Target, the ribonuclease VapC: MRALLDVNVLIALLDAAHIHHRAAHHWLAQQSDGWATCPITVNGCLRILSQPGYPGALPIADIAGRLTDATDSRSHAFWPDSLDLLHNNSLDWTKVIGHRQITDVYLLALAVDHDGCFATFDRRIQHKVLHSAREEHLIMIPGR

Starting nanobody, numbered sequentially along its chain: EVQLVESGGGLVQAGGSLRLSCVASGIKLSNRMLAWYRQPPGNERDWVATIHYGQTGVADSVKGRFTVSRDNAKNTLYLQMNSLEPEDTATYYCWDMKDTIWGQGTLVTVSS

A model of the two together, with the target as the first chain:
Amino acid sequence: MRALLDVNVLIALLDAAHIHHRAAHHWLAQQSDGWATCPITVNGCLRILSQPGYPGALPIADIAGRLTDATDSRSHAFWPDSLDLLHNNSLDWTKVIGHRQITDVYLLALAVDHDGCFATFDRRIQHKVLHSAREEHLIMIPGR
Amino acid sequence: EVQLVESGGGLVQAGGSLRLSCVASGIKLSNRMLAWYRQPPGNERDWVATIHYGQTGVADSVKGRFTVSRDNAKNTLYLQMNSLEPEDTATYYCWDMKDTIWGQGTLVTVSS
């Protein structure tokens, strides 16, 4: 399955000095189906890497150029925002307990809609929040 | 067609040095995230070093001994390996994140 990469995975991949760079890079190098981004993950990556407090922060234009270069390939797919969670019959809102889970629920739903998976370092949700999701649709990348 | 071709491997005595090269065709290496991996005999491939623009990272096991660099004019990625140890014996591969492409590998054998 093509993997929609969470913001934390994208950051780790693009920053060779990141504590999780090896884990993200090694995991992606083992995948045969490529990777994906969406507006939320692109925007999130740009915002975090450009923050003045980020170690080795770069100007926004430089980060955007790096992301443009990385995503201009056959290994990459862009998945536009196509879902309305408020009118999604597969979503069980009773299983969404914390506010920090909301974005991950959307990203999982988007990945499932594309027959892909959602890959993250930080498992905040279970796949059972969506009736259409299975265990293989939510991948936790080992931090090491 | 995009291709990555490694060279510069060989037999070297412990404490010696080698420089590996990875020449690309069909793409420009400038601005890409490129990595070296190695596969010791009977083991899985493991990350060695990454270069992205001017930023580099190296695995803890080779820190201070291995240096990754890029020559954009020659479209070539390098791995300078110093103070080689028998544990560095492996097939070394270059990898391009953007197109998820592997080279064919070059064998490095470090004898005691």

The site on VapC is largely helical, running from L13 to W35 and from D62 to S75. The nanobody meets it with its three CDR loops and framework residues such as Y37 and W47. Every structure and effect on binding here comes from computation, not measurement. Each candidate is compared with the working design, the best so far.

## Positions 55, 57 and 98

What do Q55G, G57R and K98I do together?

The calculation strongly disfavors them. In CDR2, Q55 hydrogen-bonds to the target's D15 and A16, while in CDR3, K98 forms a salt bridge with its D72. Neither replacement side chain can do that work, but without a reliable pose no single change can be blamed.

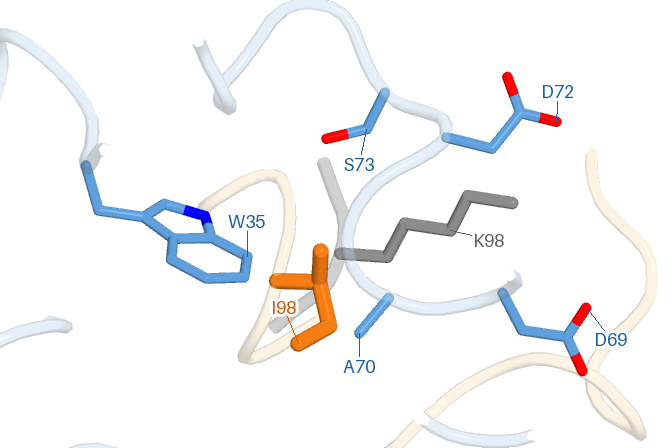
K98I is laid onto the earlier pose near the target's D69, D72 and S73, with the old side chain gray, the new one orange and target residues blue. Here and below, any dashes link polar atoms that lie close in one sampled model; the text goes by what most predictions agree on, which may be fewer bonds.

## Position 55

What about Q55R alone?

Predicted affinity decreases sharply, and the complex cannot be modelled with confidence. Arginine might seem to suit the target's D15, but glutamine's shorter amide probably fits better against D15 and the A16 backbone.

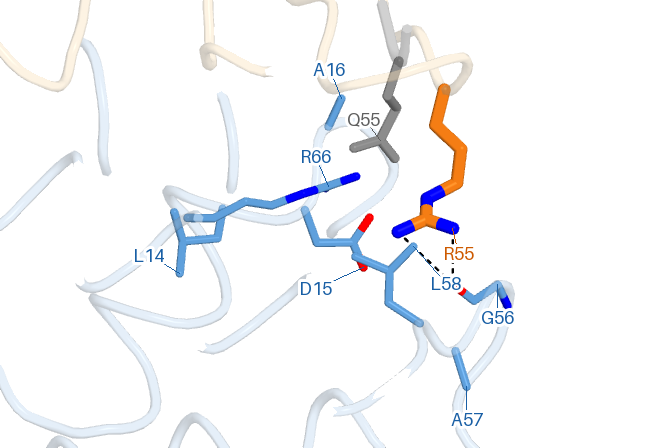
Q55R is shown with the target's D15, A16 and R66.

## Positions 50, 55 and 99

How do T50Q, Q55L and D99K fare?

This candidate is expected to be a much weaker binder, with no trustworthy pose. Leucine cannot make Q55's hydrogen bonds, and a longer side chain may disturb T50's bond to the target's H21. D99 only grazes the target.

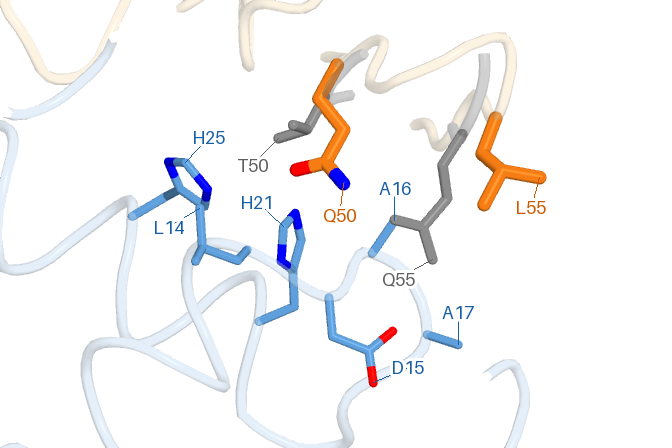
T50Q and Q55L are shown with the target's D15, A16 and H21.

## Position 31

What happens with N31R in CDR1?

Predicted affinity increases, and R31 enters the working design. Both side chains merely brush the target's D69, so contacts do not explain the gain, though attraction between opposite charges may contribute.

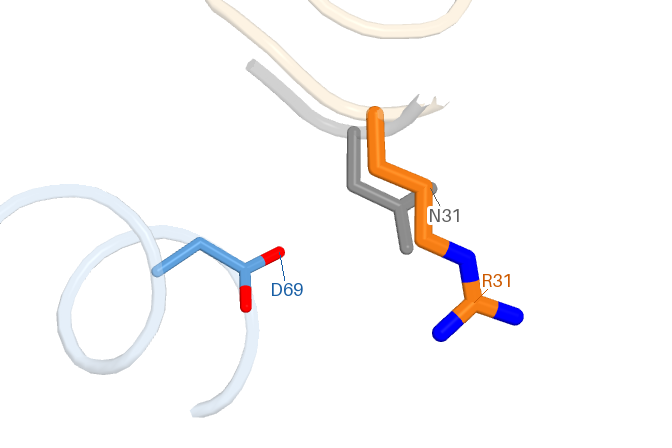
N31R is shown beside the target's D69.

## Positions 31, 57 and 98

What follows from R31Q, G57N and K98Q?

They are computed to be highly unfavorable, and the pose becomes uncertain. Positive charges disappear near the target's D69 and D72, which could matter, as could adding a side chain at G57 beside its A16.

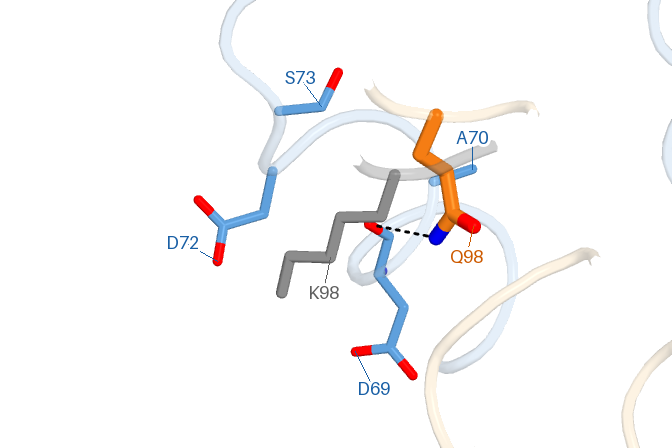
K98Q is shown with the target's D69, D72 and S73.

## Position 53

How does Y53E in CDR2 compare?

It is heavily disfavored by the calculation, and no dependable pose emerges. Y53 rests on the target's R66 and hydrogen-bonds to its D69. Glutamate probably brings a repelling charge too near that aspartate.

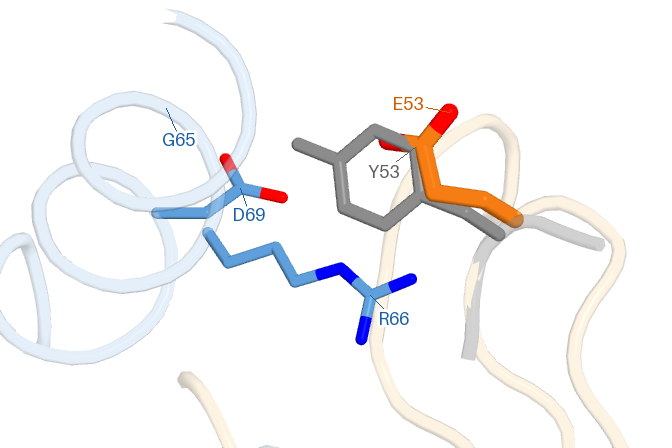
Y53E is shown with the target's G65, R66 and D69.

## Positions 31, 53 and 57

What about R31S, Y53F and G57Y?

Predicted affinity decreases steeply, leaving the placement in doubt. The binder loses the favored arginine and the hydroxyl that bonds to the target's D69, and gains bulk beside its A16. Any of these could be responsible.

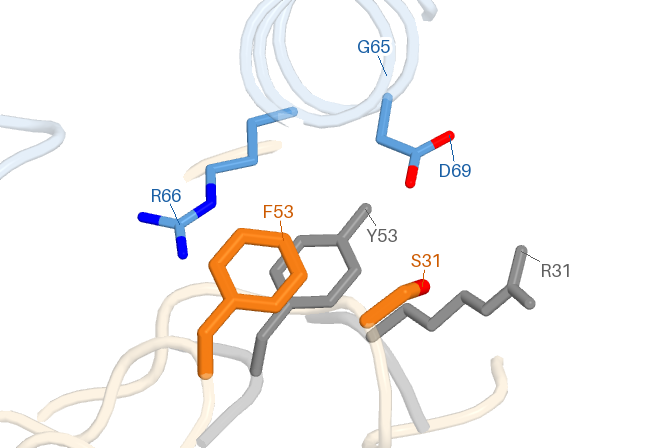
Y53F and R31S are shown with the target's R66 and D69.

## Position 95

What does W95G do in CDR3?

A weaker binder is expected. Tryptophan lies against the target's H25 and A29, whereas glycine makes no lasting contact. The binder's Y37 also loses its bonds to the backbone of H25 and H26. New framework hydrogen bonds apparently cannot replace the ring's packing.

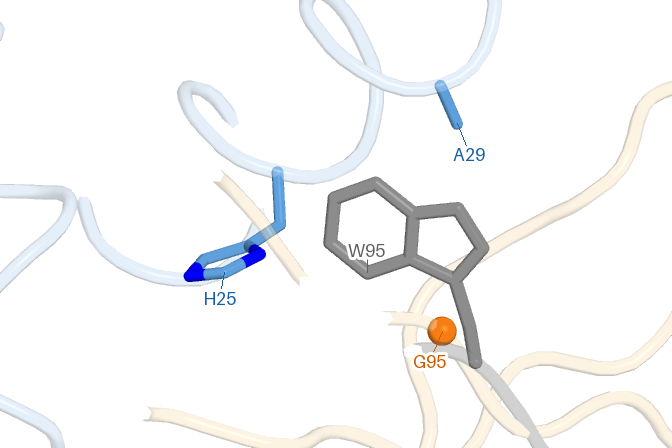
W95G is shown with the target's H25 and A29.

## Positions 35 and 53

What comes of A35V with Y53I?

Predicted affinity is essentially unchanged, and neither is kept. Like alanine, V35 only skims the target's H25. I53 gives up the hydrogen bond to D69 but bonds through its backbone to the target's R66, so tyrosine appears replaceable.

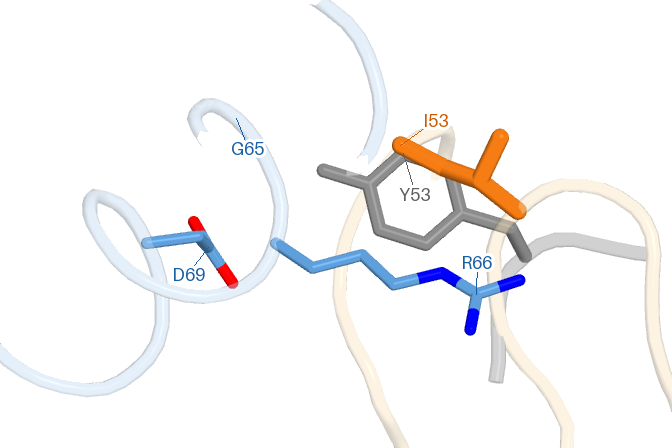
Y53I is shown with the target's G65, R66 and D69.

## Position 100

How does T100M in CDR3 fare?

The calculation favors it, and it joins the working design. Threonine hardly reaches the target's S75, while methionine settles against L28, Q31, G34 and S75. The long, flexible side chain probably covers unused surface, outweighing the loss of the binder's K98 salt bridge.

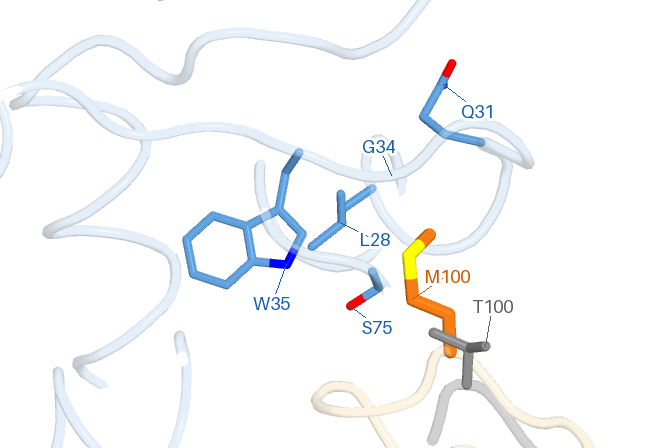
T100M is shown with the target's L28, Q31, G34 and S75.

## Position 53 again

What is the effect of Y53R?

It is computed to be unfavorable. Arginine forms a salt bridge with the target's D69 and contacts its G65 and R66, but the binder's H52 loses its bond to the L14 backbone. That disturbance, or repulsion from R66, may offset the new pairing.

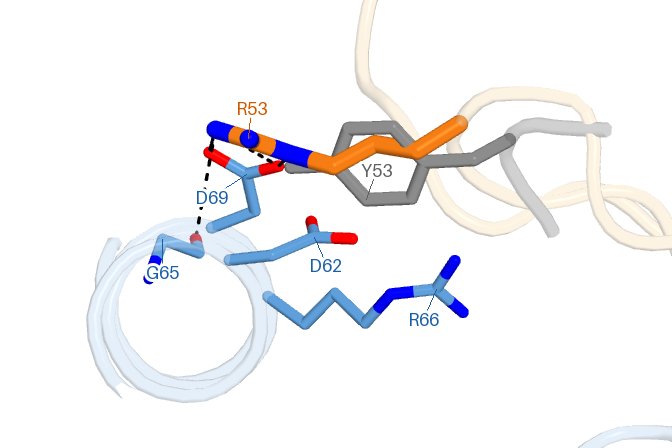
Y53R is shown with the target's G65, R66 and D69.

## Positions 52 and 98

What do H52I and K98H do as a pair?

The calculation finds little difference, so the working design stands. In CDR2, I52 trades a hydrogen bond to the target's L14 backbone for packing on L14 and A16. H98 keeps lysine's bonds to D69, S73 and S75, while the binder's M33 loses packing. Gains and losses may cancel.

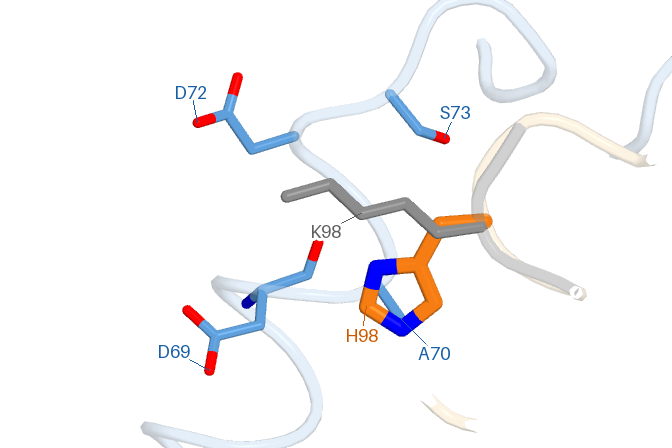
K98H is shown with the target's D69, A70 and S73.

## Positions 97 and 98

What about M97L with K98H?

This candidate is expected to be a stronger binder, and both changes are carried forward. L97 leaves the target's L13 and L28 but stays on W35 and bonds through its backbone to S75. H98 pairs backbone to backbone with R74 and S75, and the binder's D99 gains a salt bridge with R74. CDR3 seems better seated, though neither change earns the credit alone.

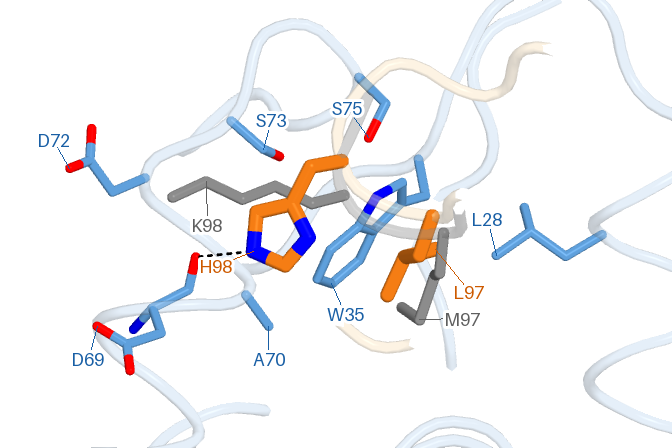
K98H and M97L are shown with the target's W35, D69, S73 and S75.

## Position 99

What does D99E change?

Predicted affinity holds about level, and D99 stays. Glutamate keeps the salt bridge with the target's R74 and adds some packing, suggesting that charge matters more than length here.

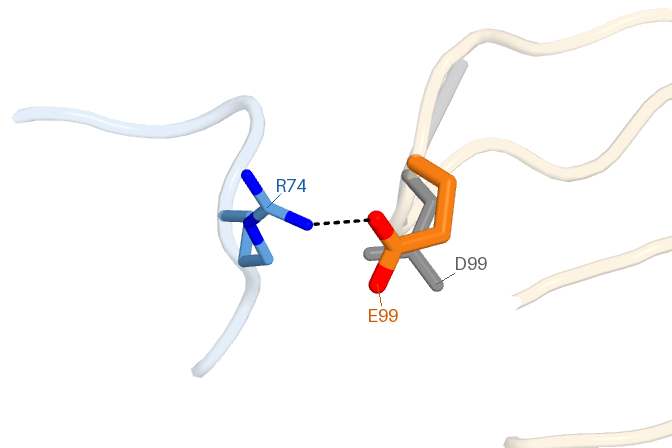
D99E is shown beside the target's R74.

## Positions 52 and 98 again

How do H52I and H98N compare?

The pair is disfavored by the calculation. I52 nestles against the target's L14, A16 and R66. N98 keeps bonds to D69 and S75 but loses the backbone pairing with R74, and the binder's L97 slips off W35. A loosened CDR3 is a plausible cause.

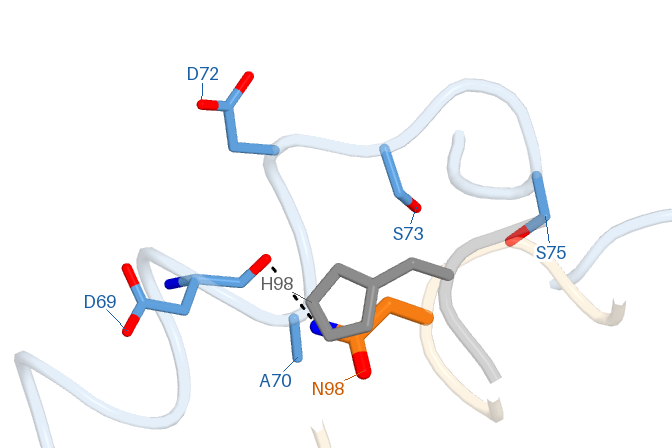
H98N is shown with the target's D69, S73 and S75.

## Positions 30, 52 and 53

What results from S30K, H52I and Y53Q?

Predicted affinity increases, and all three enter the working design. I52 lies against the target's L14, A16 and R66, and Q53 preserves tyrosine's contacts with R66 and D69. The binder's Q55 and R32 gain hydrogen bonds to R66 and the D72 backbone, respectively. Position 30 in CDR1 has no stable contact either way, and the individual contributions remain unresolved.

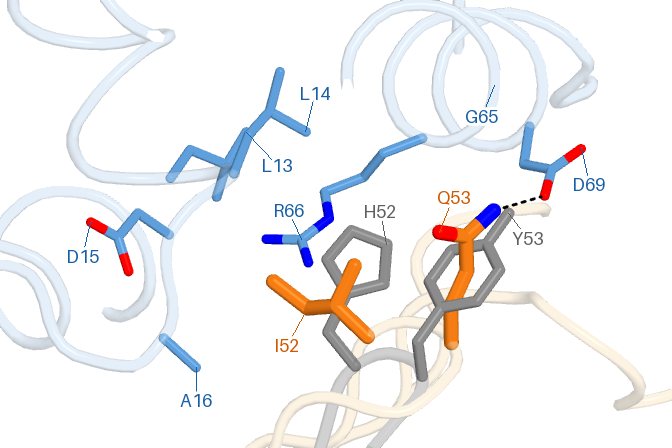
H52I and Y53Q are shown with the target's L14, A16, R66 and D69.

## Positions 97 and 99

What happens with L97F and D99T?

The calculation disfavors them. F97 adds packing on the target's L28 but loses the backbone bond to S75, and neutral T99 gives up the R74 salt bridge. Losing these polar anchors probably costs more than the ring adds.

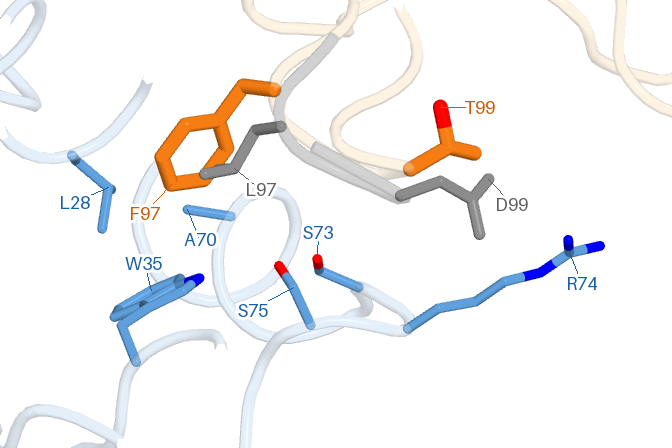
L97F and D99T are shown with the target's L28, W35, R74 and S75.

## Position 97

How does L97I fare alone?

It is expected to be a weaker binder. Isoleucine gains the target's L13 and L28 but leaves A70, and the binder's D99 loses its salt bridge with R74. Branching near the backbone may shift the loop.

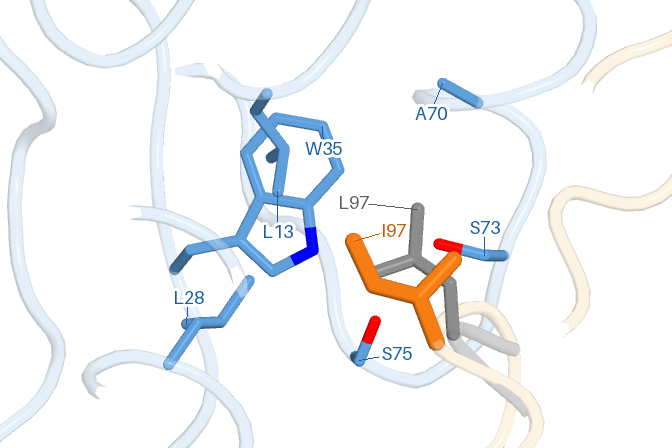
L97I is shown with the target's L13, L28, W35 and A70.

## What VapC asks of a binder

The best design carries S30K, N31R, H52I, Y53Q, M97L, K98H and T100M. Its predicted affinity is far above the start's, and its interface is modelled with confidence.

Final sequence: EVQLVESGGGLVQAGGSLRLSCVASGIKLKRRMLAWYRQPPGNERDWVATIIQGQTGVADSVKGRFTVSRDNAKNTLYLQMNSLEPEDTATYYCWDLHDMIWGQGTLVTVSS

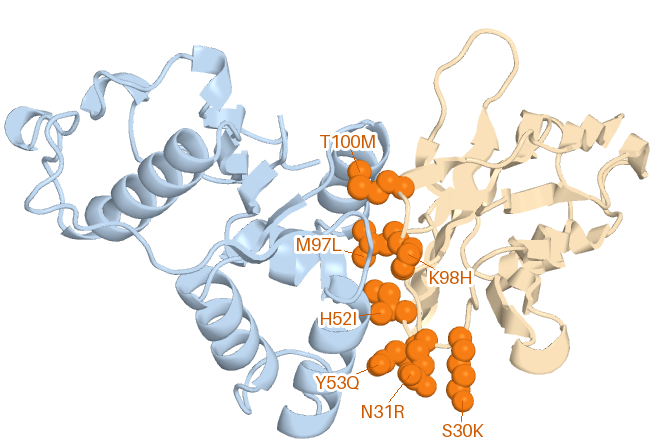
The final complex shows the target in pale blue and the binder in pale orange, with changed side chains as orange spheres.

The predictions favor large, largely nonpolar side chains against the target's H25–W35 stretch: W95, L97 and M100, supported by the framework's Y37. They also favor H98 with its backbone along the target's R74 and S75, and an acid at binder position 99 facing R74.

Elsewhere, they favor R31, which finally forms a salt bridge with the target's D69, and Q55 bonding to its D15 and A16. Between them, I52 provides nonpolar packing, and an uncharged residue such as Q53 suits the target's neighboring R66 and D69.

The calculation argues against either tested charge at binder position 53, glycine at 95, isoleucine at 97 and replacing Q55. Enlarging G57 is suspect, though it appears only alongside other changes. An added contact seems to help predicted binding only if it outweighs what neighboring residues lose.